# Designing a nanobody against a cyanobacterial low-complexity protein

The target is a low-complexity protein from Cyanobacteriota. The site considered here is formed by loops, mostly in its C-terminal half.

Target sequence: MGKNSPMDAQSITITMAQVLDLYAAGRRDFSRLDFHEAWMPGLELPGINLSQANLVSINLSGAMLAGAKLGGCNLWRANLEDANLDGADLARAVLIRAELSRVNLTGATLRCGDLRLATLHYSTLIGADLRHANLSYTDLRGADLTGADLRGADLTGANLRSTTLGFTRLEGTCLDRAWLDEAEPPHPELSSRV

Starting nanobody (VHH): QVQLQESGGGLVQPGGSLRLSCAASGLTFSNYDMGWFRQAPGKEREFVAMISSSGGRRDYADSVKGRFTISRDNGKNTVYLQMDSLKPEDTAVYYCAAQKALRGRIGLEGLEPSWGQGTQVTVSS

Predicted complex (target, then binder):
Amino acid sequence: MGKNSPMDAQSITITMAQVLDLYAAGRRDFSRLDFHEAWMPGLELPGINLSQANLVSINLSGAMLAGAKLGGCNLWRANLEDANLDGADLARAVLIRAELSRVNLTGATLRCGDLRLATLHYSTLIGADLRHANLSYTDLRGADLTGADLRGADLTGANLRSTTLGFTRLEGTCLDRAWLDEAEPPHPELSSRV
Amino acid sequence: QVQLQESGGGLVQPGGSLRLSCAASGLTFSNYDMGWFRQAPGKEREFVAMISSSGGRRDYADSVKGRFTISRDNGKNTVYLQMDSLKPEDTAVYYCAAQKALRGRIGLEGLEPSWGQGTQVTVSS
Repeated sequence: MGKNSPMDAQSITITMAQVLDLYAAGRRDFSRLDFHEAWMPGLELPGINLSQANLVSINLSGAMLAGAKLGGCNLWRANLEDANLDGADLARAVLIRAELSRVNLTGATLRCGDLRLATLHYSTLIGADLRHANLSYTDLRGADLTGADLRGADLTGANLRSTTLGFTRLEGTCLDRAWLDEAEPPHPELSSRV
Repeated sequence: QVQLQESGGGLVQPGGSLRLSCAASGLTFSNYDMGWFRQAPGKEREFVAMISSSGGRRDYADSVKGRFTISRDNGKNTVYLQMDSLKPEDTAVYYCAAQKALRGRIGLEGLEPSWGQGTQVTVSS
């Protein structure tokens, strides 16, 4: 009832309590709504549809968002520290400068996502689909990329120190100026020719 | 040079079990992370499971957690994939992979895994 109705499109200041009430009542479609700067830490919202929503500067730290639909959303400067995004769809999402430390992105789709300058310290990206993502200058220190698909991704200037890259697919990635260990950054020419 | 030979594939009914084996040669097995990937018809090869060179770490794709178990026997240079509660969507060619352990590395040399030839697993619908 009423999804994307004119009344829903006019509700740009959705509170945490309103989301919880609607979600408990069975609503899953919160797409294209405006949640900028909303304070929503720790919420349990698995499978929520936030596709194309304005999530600029949202606080979703610690949120349980397994299977969430976040395609095309704007998460610029969002706080997702410690969030669970297991299996979430973040294709084409904007995550520039987002705080994603310790996030669980196991099996998530981030194809064509824009993660420039995001912080992903100690995140879990096991089996994640990052094809064609922009990860330039992303801080991935300590991240687990086991089995992740980075084909065509841009890792220019990314911090990959202490990352786990077991079975990571890197064909066609750009690794210019990426930092791969504690000693010193590899020479871009040598690091890109594995 | 690394050579990997998979075995144990076959036809199984839904809910059934299979155990895949991959014998490795041409390597110092204890220095390699071992893994399994699969490729269904018309789809890209996808990660299934890995086990670290020490055996102390095991990682699984979300779609197989709780149903598949990876293990290794360094004395036999063999990695195993026990597949329980099989579903039709597990139907694929399963590939063994070996990658020199990357922890503590300074560069990306040797990042590309060595692959086996694959073994077919078919779960009838």

Every structure and every change in binding described here is a computed prediction that no measurement has confirmed. Each round alters the template, meaning the best binder so far. Residues are numbered sequentially along each chain, not by an antibody scheme.

## L to F at position 111

Can this CDR3 replacement be regarded as beneficial for binding? No, it is predicted to be detrimental. Neither design has a reliable placement on the target, so contacts cannot explain why. The starting design remains the template.

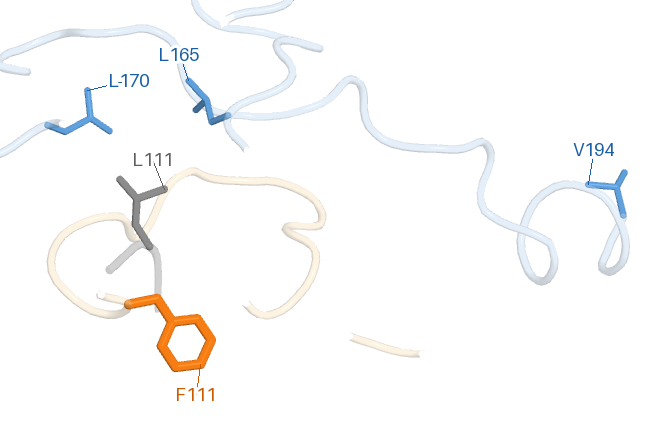
L to F at position 111, with the old side chain gray, the new one orange, and target L165, L170 and V194 blue. Each close-up shows one of several predicted models, with close polar atoms joined by dashes; the text counts only contacts that most of the models share.

## A to P at position 98, E to Y at 109

Is it true that this CDR3 pair would leave binding unaffected? No, predicted binding drops, and the pair is discarded. Again, there is no trustworthy pose to interpret.

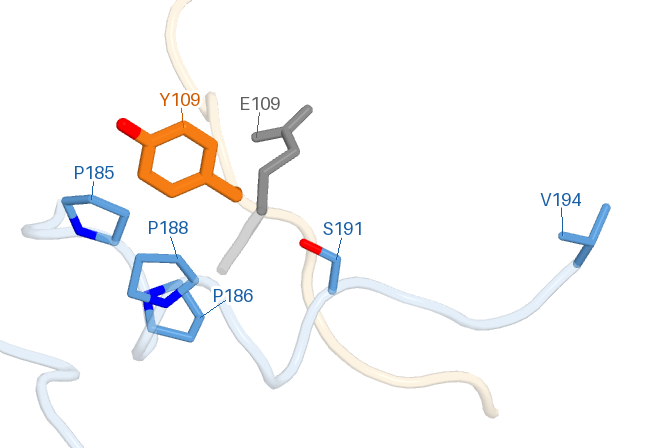
E to Y at position 109, with target P185, P186 and P188.

## P to F at position 113

Is this CDR3 replacement worth making? Probably, yes: a large gain in binding is predicted. The nanobody now adopts a credible pose, with F113 against target F167 and R169. An aromatic ring plausibly suits both the neighboring ring and arginine's flat charged group, and losing proline may also free the loop. This variant becomes the template.

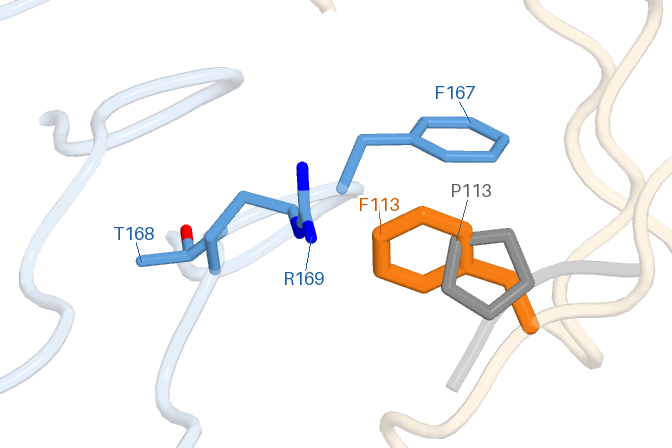
P to F at position 113, with target F167, T168 and R169.

## R to G at position 103, G to D at 104, R to Y at 105, G to L at 107

True or false: this variant would outperform the template. False, it is predicted to do far worse. The original CDR3 residues only graze target L180 through A183, yet the variant has no dependable pose. Removing two positive charges and adding a negative one near target D181 and E182 may be responsible, as may losing two flexible glycines.

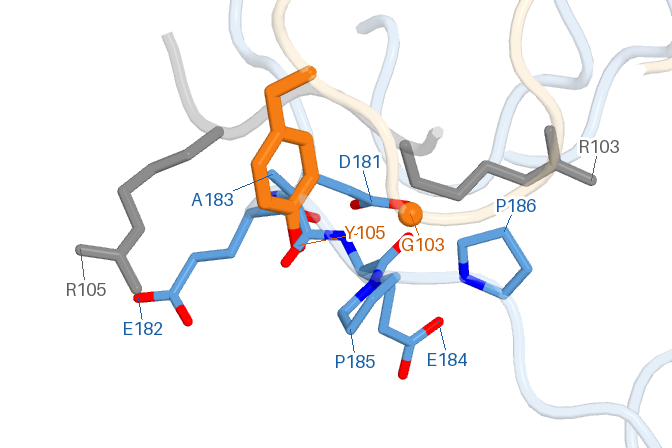
R to Y at position 105 and R to G at 103, overlaid on the earlier pose near target D181, E182 and A183.

## G to Q at position 104

Can this replacement be considered helpful? No, it is predicted to be inconsequential, so the template stays. G104 brushes target D181 and E182, while Q104 makes no lasting contact in a shifted pose. Those light contacts appear dispensable.

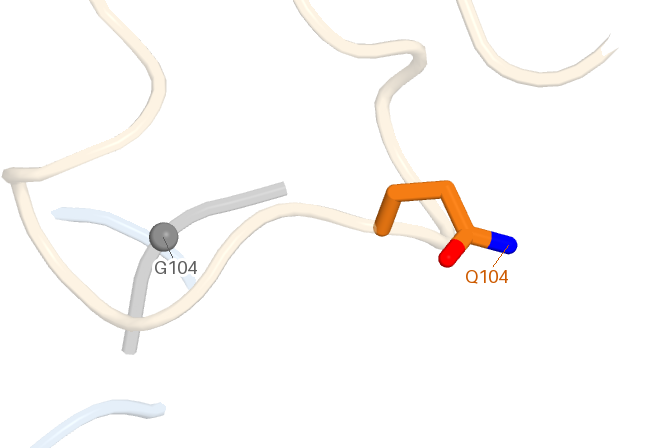
G to Q at position 104, with the old binder overlaid on the new pose and no target residue close enough to draw.

## S to H at position 54, R to W at 57, A to I at 98, F to T at 113

Would binding be unaffected by these four replacements? No, it is expected to drop sharply, and the pose becomes uncertain. In the template, S54 has no stable contact and A98 only skims target F167. However, R57 in CDR2 forms a salt bridge with target D144 and a hydrogen bond to T146. Losing that arginine together with the F113 ring is a likely cause.

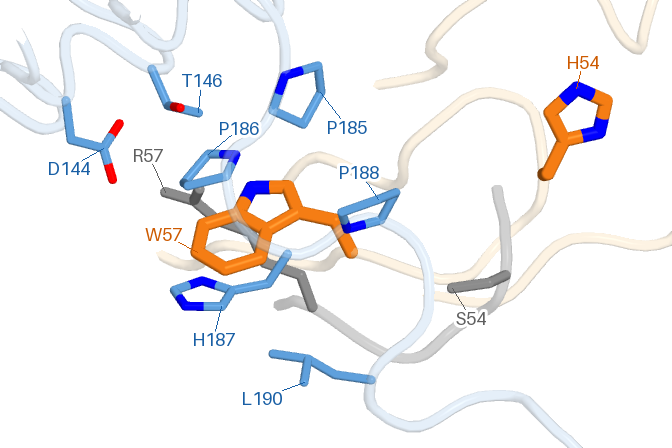
R to W at position 57 and S to H at 54, with target D144, T146 and P185 through P188.

## L to K at position 108

Is lysine worth trying here? Probably not; binding is predicted to fall. L108 in CDR3 nestles against target L175 and L180, whereas K108 finds no steady partner and the pose moves. A charged side chain seems poorly suited to this hydrophobic patch.

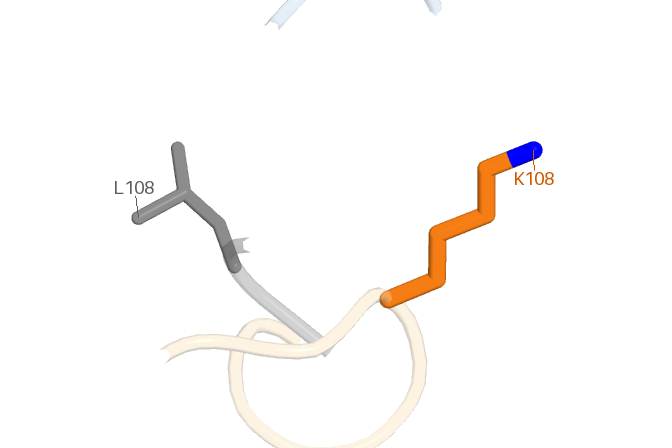
L to K at position 108, with the old binder overlaid on the new pose and no target residue near enough to show.

## R to K at position 57, R to Y at 105, G to S at 107, L to R at 111

True or false: this combination would beat the template. False, its computed binding is far weaker, with no reliable pose. R105 and G107 make only glancing contacts, but L111 rests on target L165 and L170, where a charge is probably unwelcome. K57 stays positive but may not reproduce arginine's bonds to target D144 and T146.

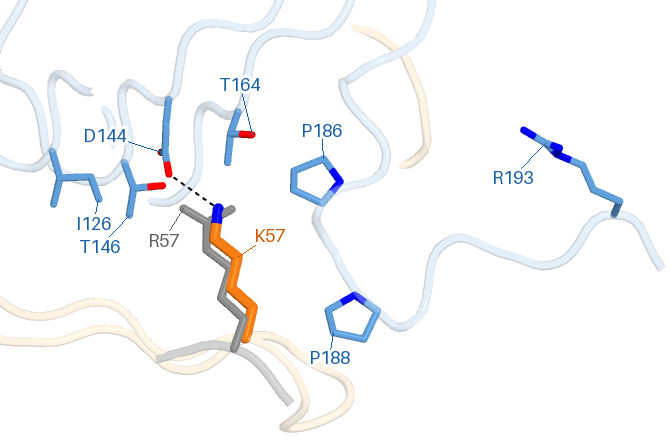
R to K at position 57, with target I126, D144 and T146.

## D to V at position 59, I to Q at 106

Can this pair be regarded as beneficial? Yes, predicted binding improves, and both replacements enter the template. D59 in CDR2 lies against target I126 and T146, close to the negative D144. V59 keeps that packing without the charge, which plausibly relieves repulsion. In CDR3, Q106 lightly touches target D181 and A183, where I106 has no consistent contact.

The pose also shifts: framework E44 gains a salt bridge with target R131, and framework F47 settles onto target T146 as binder M50 leaves it. Neither replacement can be credited alone.

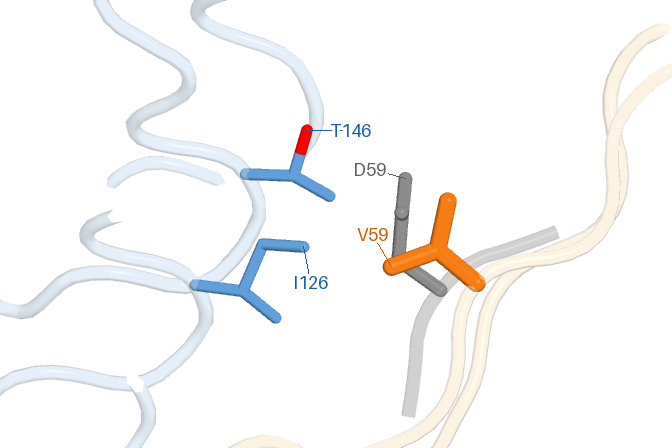
D to V at position 59, with target I126 and T146.

## G to P at position 35, A to V at 98, R to K at 105, L to F at 111

Is it true that this set would leave binding unchanged? No, a large drop is predicted. P35 in CDR1 presses more closely on target F167, V98 still grazes it, and K105 loses arginine's faint contacts. F111 keeps target L165 and L170 while adding T168, P185 and P186.

In the shifted pose, binder Y32 reaches target E189, but binder A97 and W115 lose target F167 and R169, respectively. The added bulk may displace contacts more valuable than those it creates.

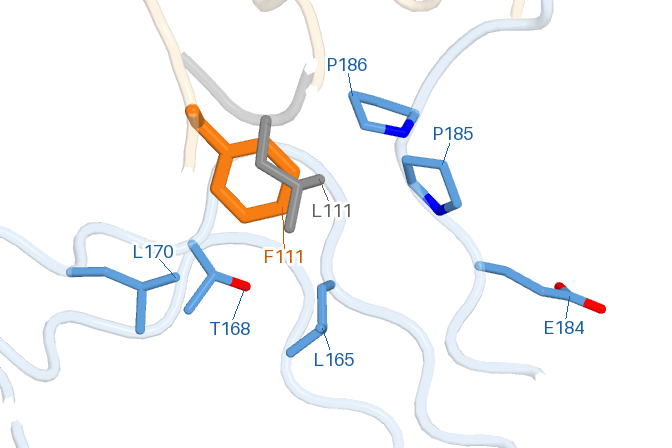
L to F at position 111, with target L165, T168, L170, P185 and P186.

## A to E at position 98, K to R at 100, G to T at 107, L to F at 108

Are these CDR3 replacements worth it? Probably, yes. A gain in binding is predicted, and all four are carried forward. F108 retains leucine's contacts with target L175 and L180 and adds L160, suggesting that the ring covers this hydrophobic patch more fully.

T107 newly brushes target L180, position 98 still skims target F167, and position 100 remains without a stable partner. Binder Q99 also gains packing against target G166. F108 is an appealing explanation, but it is not tested alone.

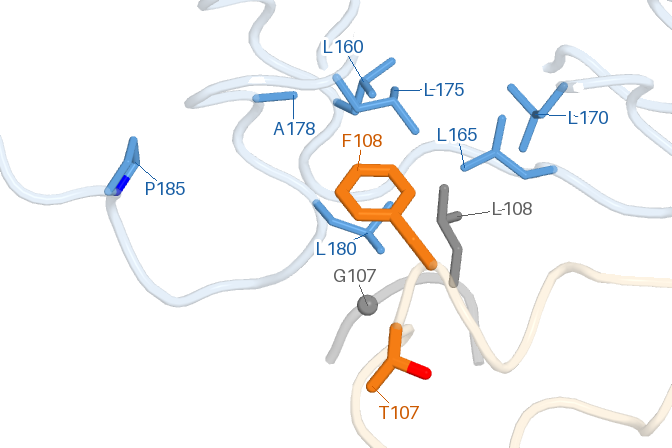
L to F at position 108 and G to T at 107, with target L160, L175 and L180.

## Q to E at position 99, Q to I at 106, F to P at 108, F to R at 113

True or false: this variant would bind better than the template. False, it is modelled as binding far worse. The pose shifts, and P108 leaves the target's leucine patch. I106 packs against four leucines there but lacks the hydrogen bond that Q106 now makes to the backbone of target T163.

E99 keeps target F167 but loses G166. R113 also keeps target F167 and bonds to the T168 backbone, yet puts a positive charge beside R169. Repulsion and the missing rings may outweigh the new contacts.

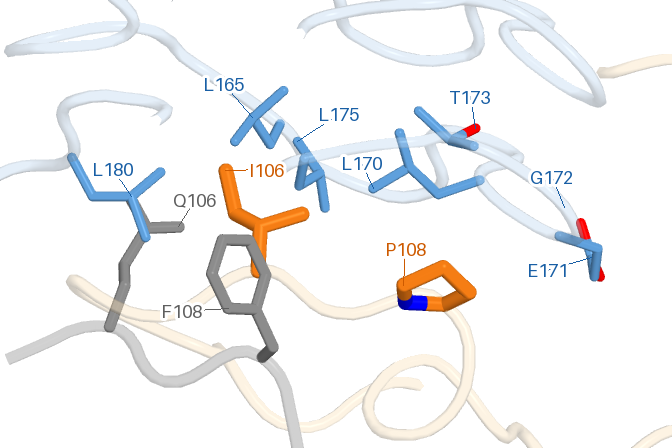
Q to I at position 106 and F to P at 108, with the old binder overlaid on the new pose near target L165, L170, L175 and L180.

## R to N at position 57, A to L at 97, R to K at 105, F to L at 113

Can these replacements be counted as beneficial? No, they are predicted to be highly detrimental. N57 loses the salt bridge to target D144, and L113 holds target F167 but not R169. L97 meets target F167 as alanine does, while K105 retains just a faint contact with target D181. The losses at positions 57 and 113 are the likeliest causes.

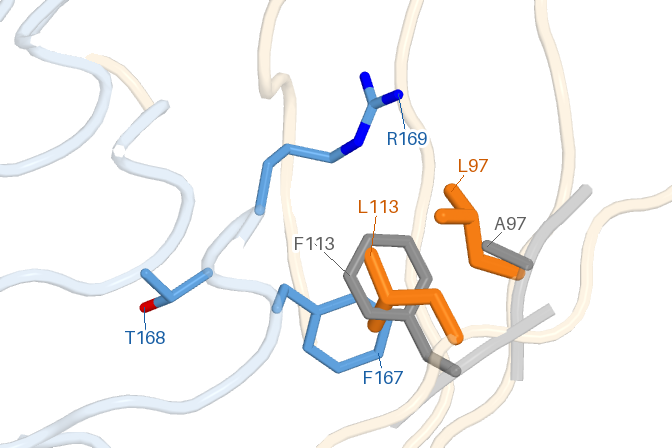
F to L at position 113 and A to L at 97, with target F167, T168 and R169.

## Q to E at position 99, F to Y at 113

Would this pair leave binding as it is? No, computed binding falls steeply. E99 preserves glutamine's packing on target G166 and F167, along with its hydrogen bond to the F167 backbone. Y113 keeps target F167 but loses R169. That difference hardly explains so large a fall; the new charge or hydroxyl may be costly to bury.

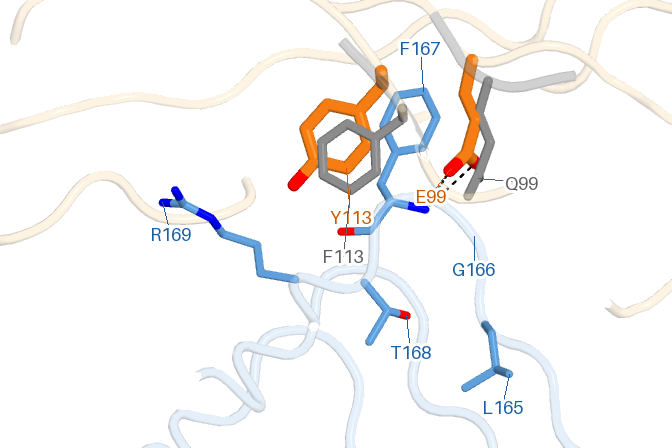
Q to E at position 99 and F to Y at 113, with target G166, F167 and R169.

## D to S at position 33, M to I at 34

Is this CDR1 pair worth adopting? Probably not; binding is predicted to fall a long way. Both before and after, position 33 rests on target F167 and position 34 just reaches it. The pose shifts, however, and binder F108 loses target L160, so the harm may be indirect.

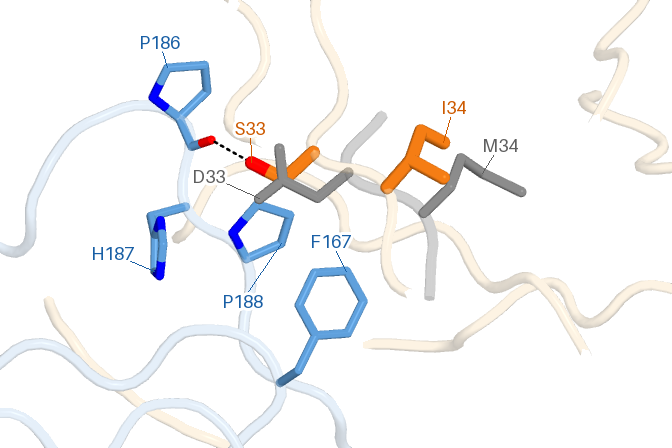
D to S at position 33 and M to I at 34, with target F167 and P186 through P188.

## R to K at position 57, A to Y at 97

True or false: this pair would improve on the template. False, it is expected to underperform badly, and it cannot be placed with confidence. A97 sits against target F167, where tyrosine may not fit, and lysine may be a poor substitute in the salt bridge to target D144. The two effects cannot be separated.

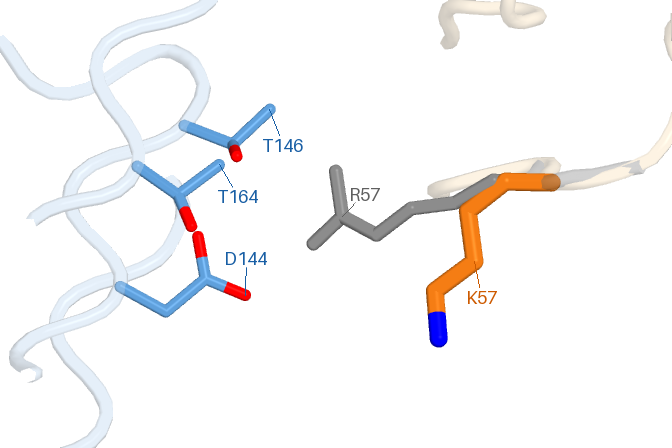
R to K at position 57, overlaid on the earlier pose near target D144, T146 and T164.

## D to G at position 33, A to Y at 97, G to S at 104, L to D at 111

Can this set be regarded as an aid to binding? No, it is predicted to be very damaging, leaving no credible pose. G104 has no steady contact to lose, but D33 and A97 both lie against target F167, and L111 against target L165 and L170. Crowding that ring and placing an acid beside the leucines are both plausible causes.

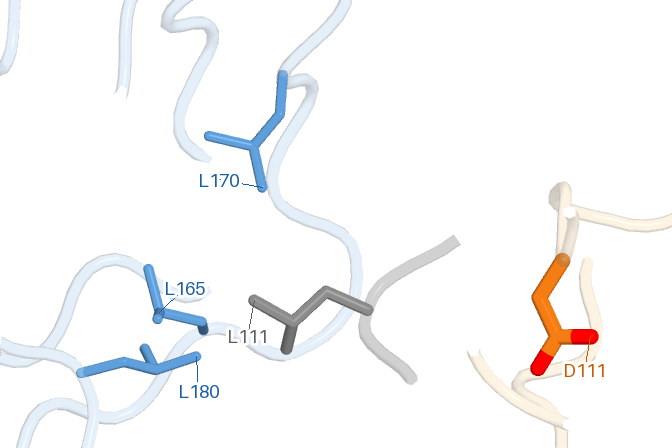
L to D at position 111, overlaid on the earlier pose near target L165, L170 and L180.

## What this target wants from a binder

The best design overall is the template formed in the eleventh round, and it is predicted to bind far better than the start. Its new residues are V59, E98, R100, Q106, T107, F108 and F113.

Final sequence: QVQLQESGGGLVQPGGSLRLSCAASGLTFSNYDMGWFRQAPGKEREFVAMISSSGGRRVYADSVKGRFTISRDNGKNTVYLQMDSLKPEDTAVYYCAEQRALRGRQTFEGLEFSWGQGTQVTVSS

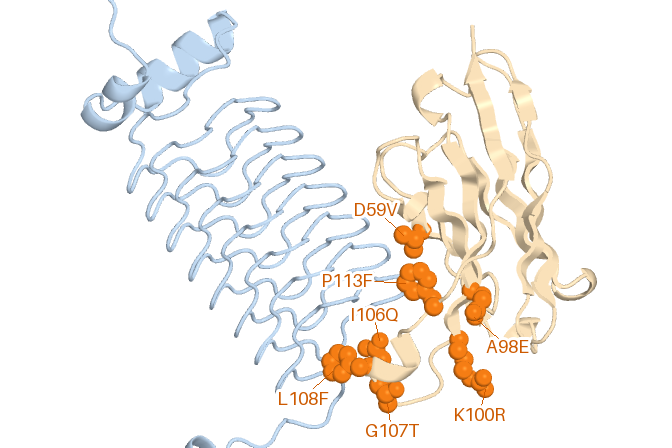
The final complex, with the target pale blue, the binder pale orange, and side chains that differ from the start as orange spheres.

The predictions favor a binder that surrounds target F167 and R169. Phenylalanine at position 113 contacts both and is the only replacement to improve the design on its own. Binder D33, F37, F47, M50, A97 and Q99 also enclose target F167, while binder F37, W115 and the R45 backbone engage target R169.

The target's leucines appear to call for hydrophobic partners: F108 for L160, L175 and L180, and L111 for L165 and L170. Near target D144, the favored arrangement is arginine at position 57 with nonpolar valine at 59. Binder E44 adds salt bridges to target R131 and R151, and binder Q106 hydrogen-bonds to the backbone of target T163.

The predictions disfavor lysine at position 108 and phenylalanine at 111. Less certainly, because these replacements come in groups, they also argue against charge at 99 or 111, bulk at 97, changes at 33 and 34, and giving up R57, R105 or F113.